The target is a VapC family toxin from a type II toxin-antitoxin system of Cyanophyceae. The binder, a nanobody, addresses a site formed by helices and adjoining loop and strand segments, where hydrophobic side chains mingle with glutamines.

Target sequence: MPRYILDTDHISLLLGGHQPTRDRVFQSLSDCQITVISVQEVFNGWTGRLGSNNERIAVYERLYITTQLFQRITIVNYDEVADQVYQQIIQANSNLAKRRIENDIRIAAIALANQATIVTRNYRDFNLVPGLQIEDWSL

Starting nanobody: DVQLQASGGGSVQAGGSLRLSCVASQNTSDFYLVGWYRQVPGSQRERVALIYLKLIIYAGSVEGRFTISRDNAKNSIYLQMNNLKPEDSAVYYCRAQDKGTYWGQGTQVTVSS

Co-folded model of the target and the binder:
Amino acid sequence: MPRYILDTDHISLLLGGHQPTRDRVFQSLSDCQITVISVQEVFNGWTGRLGSNNERIAVYERLYITTQLFQRITIVNYDEVADQVYQQIIQANSNLAKRRIENDIRIAAIALANQATIVTRNYRDFNLVPGLQIEDWSL
Amino acid sequence: DVQLQASGGGSVQAGGSLRLSCVASQNTSDFYLVGWYRQVPGSQRERVALIYLKLIIYAGSVEGRFTISRDNAKNSIYLQMNNLKPEDSAVYYCRAQDKGTYWGQGTQVTVSS
Repeated sequence: MPRYILDTDHISLLLGGHQPTRDRVFQSLSDCQITVISVQEVFNGWTGRLGSNNERIAVYERLYITTQLFQRITIVNYDEVADQVYQQIIQANSNLAKRRIENDIRIAAIALANQATIVTRNYRDFNLVPGLQIEDWSL
Repeated sequence: DVQLQASGGGSVQAGGSLRLSCVASQNTSDFYLVGWYRQVPGSQRERVALIYLKLIIYAGSVEGRFTISRDNAKNSIYLQMNNLKPEDSAVYYCRAQDKGTYWGQGTQVTVSS
């Protein structure tokens, strides 16, 4: 039974109406999941824009739409096992901690702990994690 | 393509022991992740034990009773199961992962009271 975890970039593609991503996700919706790390990143991105002039209504509209998506897709938590896997990844290559990709490594740890393939456009960073399966559903 | 063959299941009374074996068709030294999982009918497959690089993890319900190990010279992954309980009854599956994910066919463990 395949499990796919969408990285934050694919959540953004889905919310932005990118048709190839939407088609692929809806073909396999029951097999697709996102992480609480990506939920954090999406909300941080929108709340960071509330300080911008003349964007408040648009930001709250995007947050509202985003919550509707999150009600329809499984969100995988960051638990003790994922944290242990994260620490092992960093211990195996301590330079990863210096690359400011800690959230990507946490997403990877969740995927390894849950037997899932990461779906991302960021092959370069995710490929640094030993044993991670990676796909890119963008065109 | 990698094939995994699980064996060693059977019936045992509570308190007993079993040792599961999983033989890979290729060299197991290349797997970054190996593990044992179990499933009862109607439930999701659950992780029992995992080796990832130097990290070894057990499910809380089996910690202290089960031991996962690997022997790369024999292309094998093992699960030593001691002090078995009726709630350990399940089909046990081995897993290995490198660039792909591979599963064994499963071996039945039945623990009677």

Residues are numbered sequentially along each chain, without an antibody numbering scheme. All structures and binding outcomes here are predictions, with no laboratory measurements behind them. Each step mutates the current lead, initially the starting nanobody, and is compared with it.

## Step 1: position 55

Binder Leu55, in CDR2, rests against target Gln84, Val85 and Gln88. Would Leu55→Thr likely compromise the binder's hold?

Yes, the predicted hold weakens greatly, and the mutation is dropped. No reliable bound arrangement emerges. Shorter, more polar threonine probably cannot cover this helix surface as leucine does.

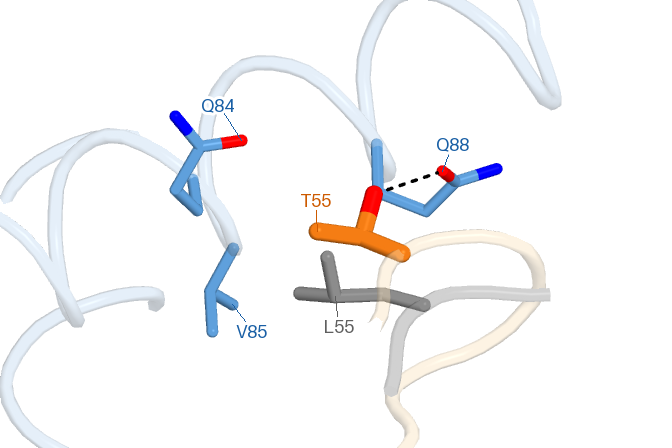
Leu55→Thr beside target Gln84, Val85 and Gln88, with the old side chain gray, the new one orange and target residues blue. The close-ups each come from a single predicted structure, whose polar contacts are dashed; the text counts only contacts that most of the models share.

## Step 2: position 53

Binder Leu53, also in CDR2, contacts target Gln88 and Pro130. Does Leu53→Ile strengthen binding?

Yes, predicted binding strengthens, and this becomes the current lead. Ile53 keeps both contacts and reaches target Ala92, while the backbone of binder Lys54 gains a hydrogen bond to target Gln88. Branching nearer the backbone may seat the loop better.

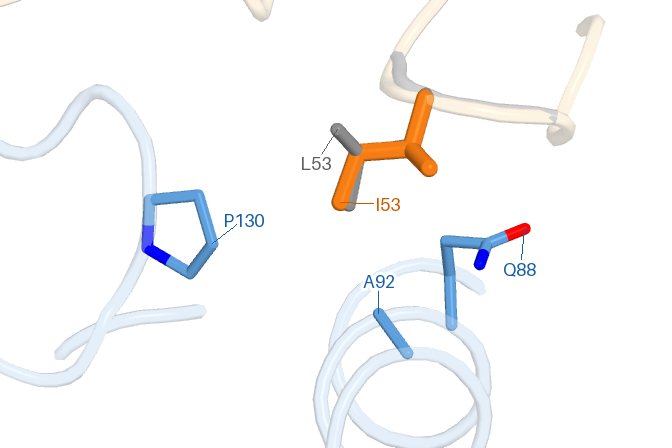
Leu53→Ile with target Gln88, Ala92 and Pro130.

## Step 3: positions 53 and 57

Binder Ile53 touches target Gln88, Ala92 and Pro130, and binder Ile57 touches target Val81 and Gln84. What does Ile53→Leu + Ile57→Leu do to affinity?

It lowers predicted affinity, so both isoleucines stay. Leu53 loses target Ala92, and both Leu57 and binder Arg47 lose target Val81. The hydrogen bond from binder Lys54 also disappears. Reversing step 2 probably contributes, leaving the separate effect of Leu57 uncertain.

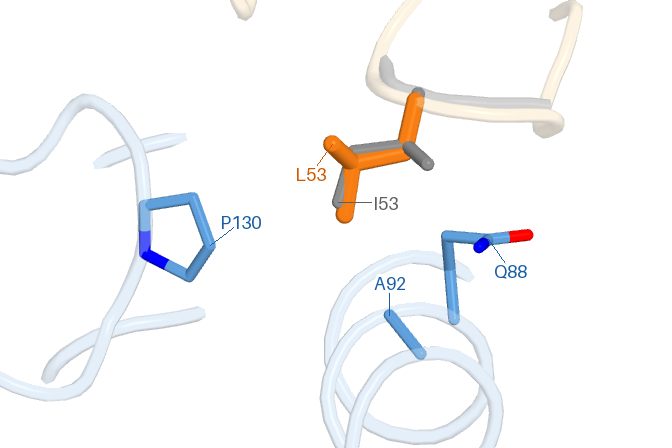
Ile53→Leu with target Gln88, Ala92 and Pro130.

## Step 4: position 100

Binder Gly100, in CDR3, only grazes target Gln133. How does predicted affinity respond to Gly100→Tyr?

It holds roughly steady, and glycine is kept. Tyrosine also just brushes target Gln133, so its ring apparently finds little to lie against.

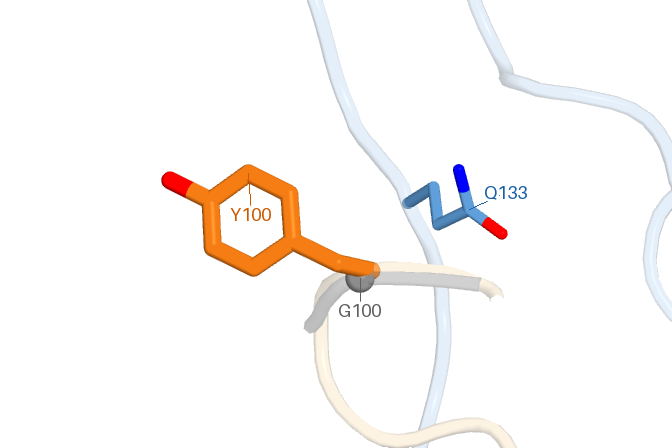
Gly100→Tyr near target Gln133.

## Step 5: positions 54 and 98

Binder Lys54 hydrogen-bonds through its backbone to target Gln88, while binder Asp98, in CDR3, skims target Gly131 and Leu132. Would Lys54→Val + Asp98→Leu likely loosen the hold?

Yes, the predicted loss is large, and neither mutation is kept. The complex has no dependable modelled arrangement. Valine might distort CDR2, or leucine might be poorly suited to an exposed spot, but their effects cannot be separated.

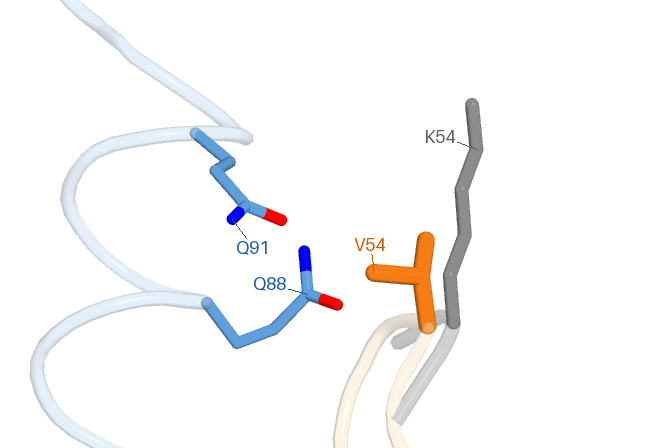
Lys54→Val, laid onto the earlier design's pose, with target Gln88 and Gln91.

## Step 6: positions 95 and 101

In CDR3, binder Arg95 lies against target Gln115, and binder Thr101 hydrogen-bonds to target Gln133. Does Arg95→Gln + Thr101→Ser tighten binding?

Yes, binding is predicted to tighten, and both mutations join the current lead. Yet each new residue makes only glancing contact with the same partner, so the contacts do not explain the gain.

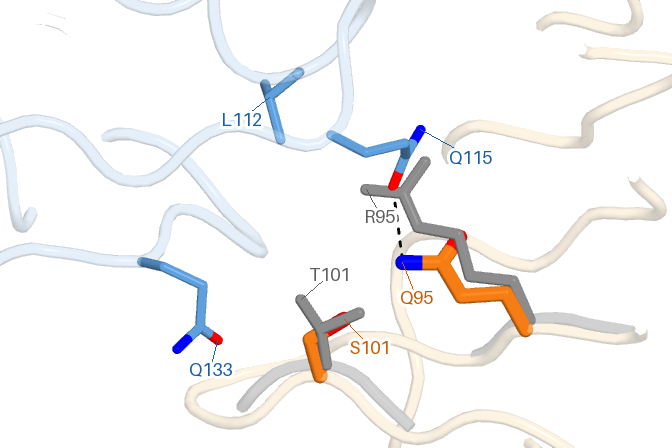
Arg95→Gln + Thr101→Ser with target Leu112, Gln115 and Gln133.

## Step 7: position 52

Binder Tyr52, in CDR2, nestles among target Val85, Gln88, Ile89, Leu112 and Pro130, and hydrogen-bonds to that proline's backbone. What does Tyr52→Ile do to affinity?

It sharply lowers predicted affinity, and tyrosine stays. No convincing bound arrangement is found. Although hydrophobic, isoleucine probably lacks the reach to fill this pocket, and it has no hydroxyl for hydrogen bonding.

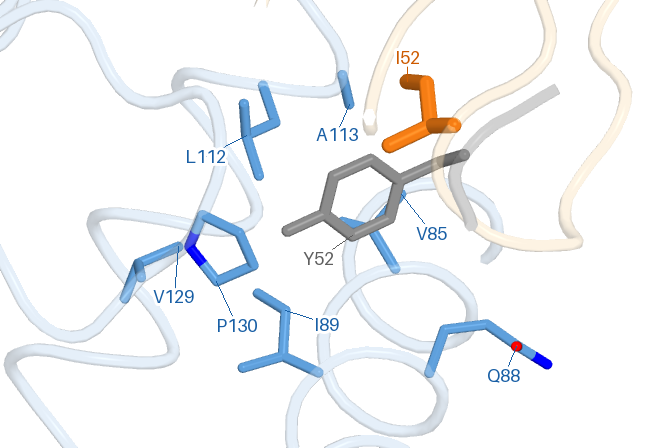
Tyr52→Ile amid target Val85, Gln88, Ile89, Leu112, Ala113, Val129 and Pro130.

## Step 8: positions 29 and 97

Binder Ser29, in CDR1, has no consistent target contact. Binder Gln97, in CDR3, touches target Gln133 and hydrogen-bonds to the backbone of target Gly131. How does predicted affinity change with Ser29→Phe + Gln97→Asn?

It rises, and both mutations enter the current lead. Asn97 keeps the hydrogen bond and now rests on target Gly131 rather than Gln133. Binder Ser101 and Trp103 settle against target Gln133 and Gln115 respectively, while binder Leu33 eases off target Leu112. The shorter amide may draw CDR3 closer, though Phe29, still without steady contact, could help indirectly.

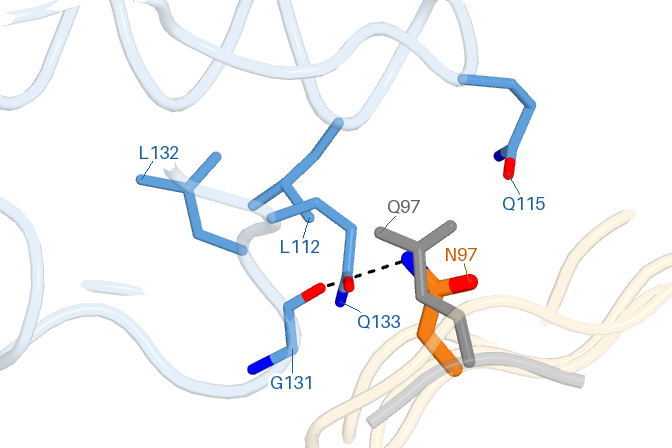
Gln97→Asn with target Leu112, Gln115, Gly131, Leu132 and Gln133.

## Step 9: positions 54 and 95

Binder Lys54 has its backbone hydrogen bond to target Gln88, and binder Gln95 now both touches and hydrogen-bonds to target Gln115. Would Lys54→Glu + Gln95→Arg likely compromise the hold?

Yes, the hold probably weakens, and the pair is discarded. Glu54 preserves the backbone bond, while Arg95 touches target Gln115 without hydrogen bonding. Losing that amide pairing may matter, but so may the charge reversal at position 54.

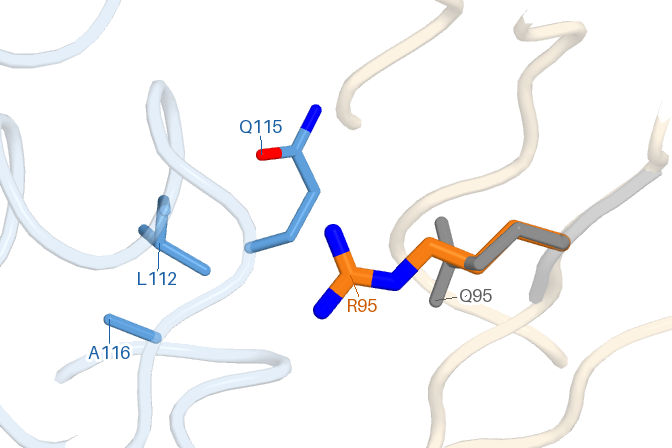
Gln95→Arg with target Leu112, Gln115 and Ala116.

## Step 10: positions 33 and 54

Binder Leu33, in CDR1, lightly brushes target Leu112 and Gln115, and binder Lys54 retains its bond to target Gln88. Does Leu33→Ile + Lys54→Ile strengthen binding?

No, predicted binding becomes much weaker, so the current lead stands. Ile33 leans on target Leu112, but Ile54 loses the backbone bond and scarcely reaches target Gln88. Together with step 5, this suggests that branching near the backbone upsets position 54, although neither step isolates it.

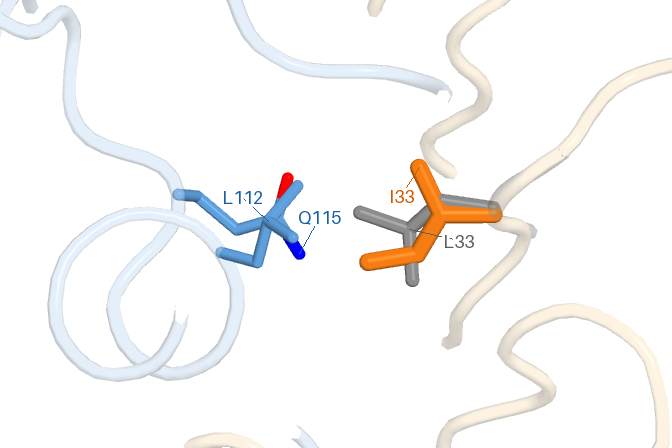
Leu33→Ile with target Leu112 and Gln115.

## Step 11: position 52

Binder Tyr52 still occupies the pocket between target Val85, Gln88, Ile89, Leu112 and Pro130, bonded to the proline's backbone. What does Tyr52→Ser do to affinity?

Predicted affinity drops steeply, and the mutation is rejected. No trustworthy bound arrangement results. Serine has a hydroxyl, but is probably too short to place it usefully or fill the pocket.

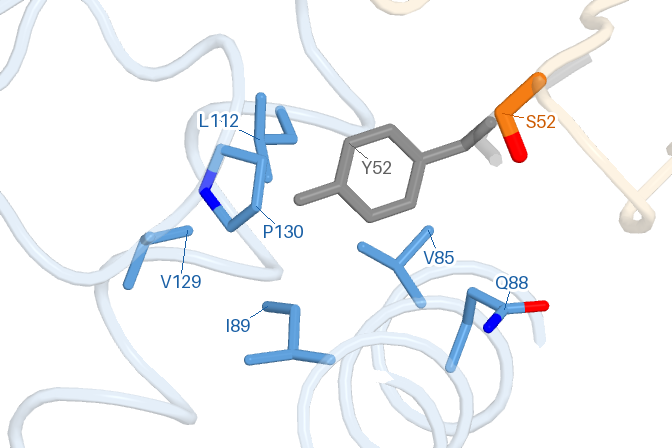
Tyr52→Ser, laid onto the earlier design's pose, with target Val85, Gln88, Ile89, Leu112, Val129 and Pro130.

## Step 12: positions 52 and 101

Binder Tyr52 has the same pocket contacts and hydrogen bond, while binder Ser101 rests on target Gln133. How does predicted affinity respond to Tyr52→Phe + Ser101→Gln?

It falls a long way, and neither mutation is kept. Phe52 retains the other pocket contacts but loses both contact and bond with target Pro130. Binder Ile53 also leaves that proline, and binder Lys54 loses its hydrogen bond. Gln101 keeps target Gln133 and adds a bond to the backbone of target Gln115. The tyrosine hydroxyl probably anchors CDR2, though Gln101 may share responsibility.

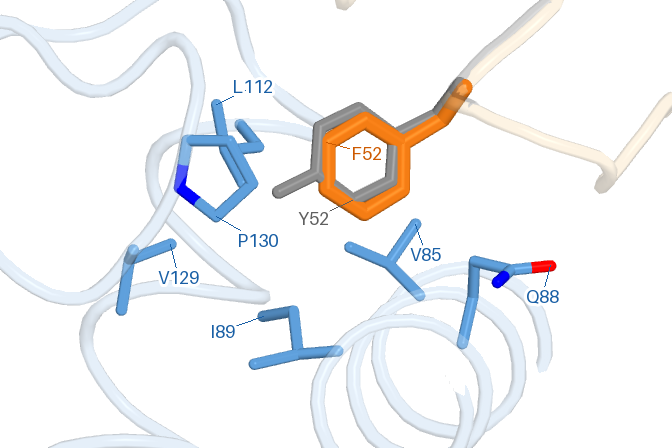
Tyr52→Phe with target Val85, Gln88, Ile89, Leu112, Val129 and Pro130.

## Step 13: position 32

Binder Tyr32, in CDR1, lies over target Pro130 and Gly131. Would Tyr32→Lys likely compromise the hold?

Unlikely; the predicted hold stays about the same, and tyrosine is retained. Lys32 touches only target Pro130, and binder Lys99 loses a backbone hydrogen bond to target Gln133. Lysine's hydrocarbon stem may substitute adequately for the ring.

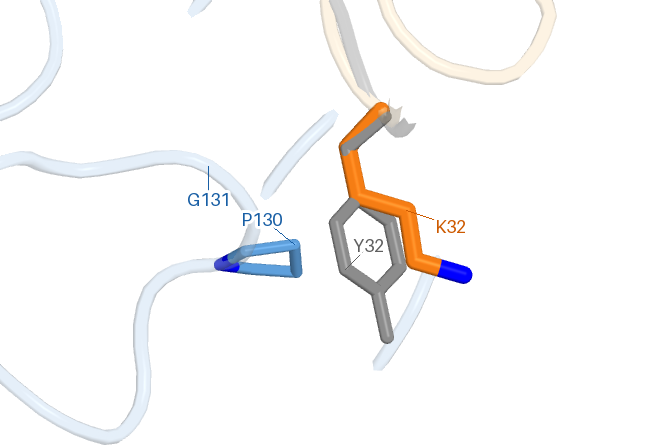
Tyr32→Lys with target Pro130 and Gly131.

## Step 14: positions 53 and 100

In the current lead, binder Ile53 contacts target Gln88 and Pro130, and the backbone of binder Gly100 hydrogen-bonds to target Gln133. Does Ile53→Leu + Gly100→Arg strengthen binding?

No, predicted binding weakens, and both mutations are dropped. Leu53 keeps both contacts, but binder Lys54 loses its bond to target Gln88. Binder Arg100 and Lys99 lose theirs to target Gln133, though binder Ser101 gains one and binder Leu33 regains target Leu112. As in step 3, leucine may seat CDR2 less well, but arginine could also contribute.

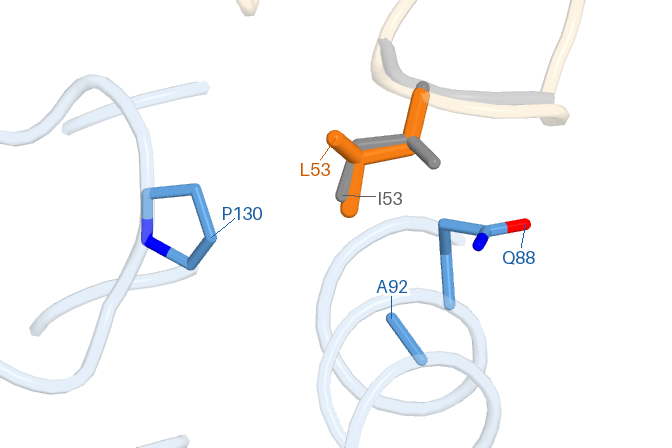
Ile53→Leu with target Gln88, Ala92 and Pro130.

## Step 15: position 98

Binder Asp98 makes only faint contact with target Gly131 and Gln133. What does Asp98→Gly do to affinity?

It raises predicted affinity, giving a new current lead. Gly98 merely grazes target Gln133, and binder Lys99 and Gly100 lose their backbone bonds to that residue. The contacts offer no explanation; removing a charge or freeing the loop may help.

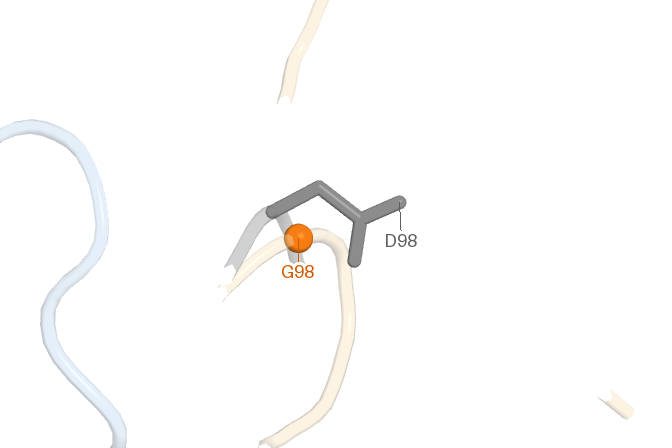
Asp98→Gly, with no target residue close enough to be drawn.

## What the predictions favor

The best design overall carries Ser29→Phe + Leu53→Ile + Arg95→Gln + Gln97→Asn + Asp98→Gly + Thr101→Ser. It is predicted to bind far better than the starting nanobody, with a confidently modelled interface.

Final nanobody: DVQLQASGGGSVQAGGSLRLSCVASQNTFDFYLVGWYRQVPGSQRERVALIYIKLIIYAGSVEGRFTISRDNAKNSIYLQMNNLKPEDSAVYYCQANGKGSYWGQGTQVTVSS

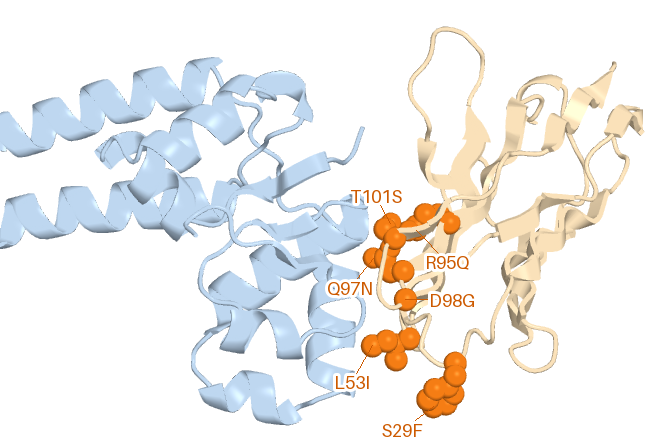
The whole final complex, with the target pale blue, the binder pale orange and side chains that differ from the start as orange spheres.

The predictions favor an interface centred on CDR2. Binder position 52 needs tyrosine, its ring among target Val85, Ile89 and Leu112 and its hydroxyl able to reach the backbone of target Pro130. Binder Ile53, Leu55 and Ile57 supply hydrophobic cover along the target helix from Val81 to Gln88, with Lys54 bonding to Gln88 through its backbone. Binder framework residues Tyr37, Arg47 and Trp103, never varied, add contacts around target Val81, Ala113 and Gln115.

In CDR3, the predictions favor modest, uncharged side chains: glycine at 98 and, with less certainty because they arrived in pairs, Gln95, Asn97 and Ser101. Binder position 32 tolerates lysine, while tyrosine at 100 adds nothing evident. They argue against replacing binder Tyr52, putting threonine at 55 or leucine at 53, and, more tentatively, placing valine or isoleucine at 54.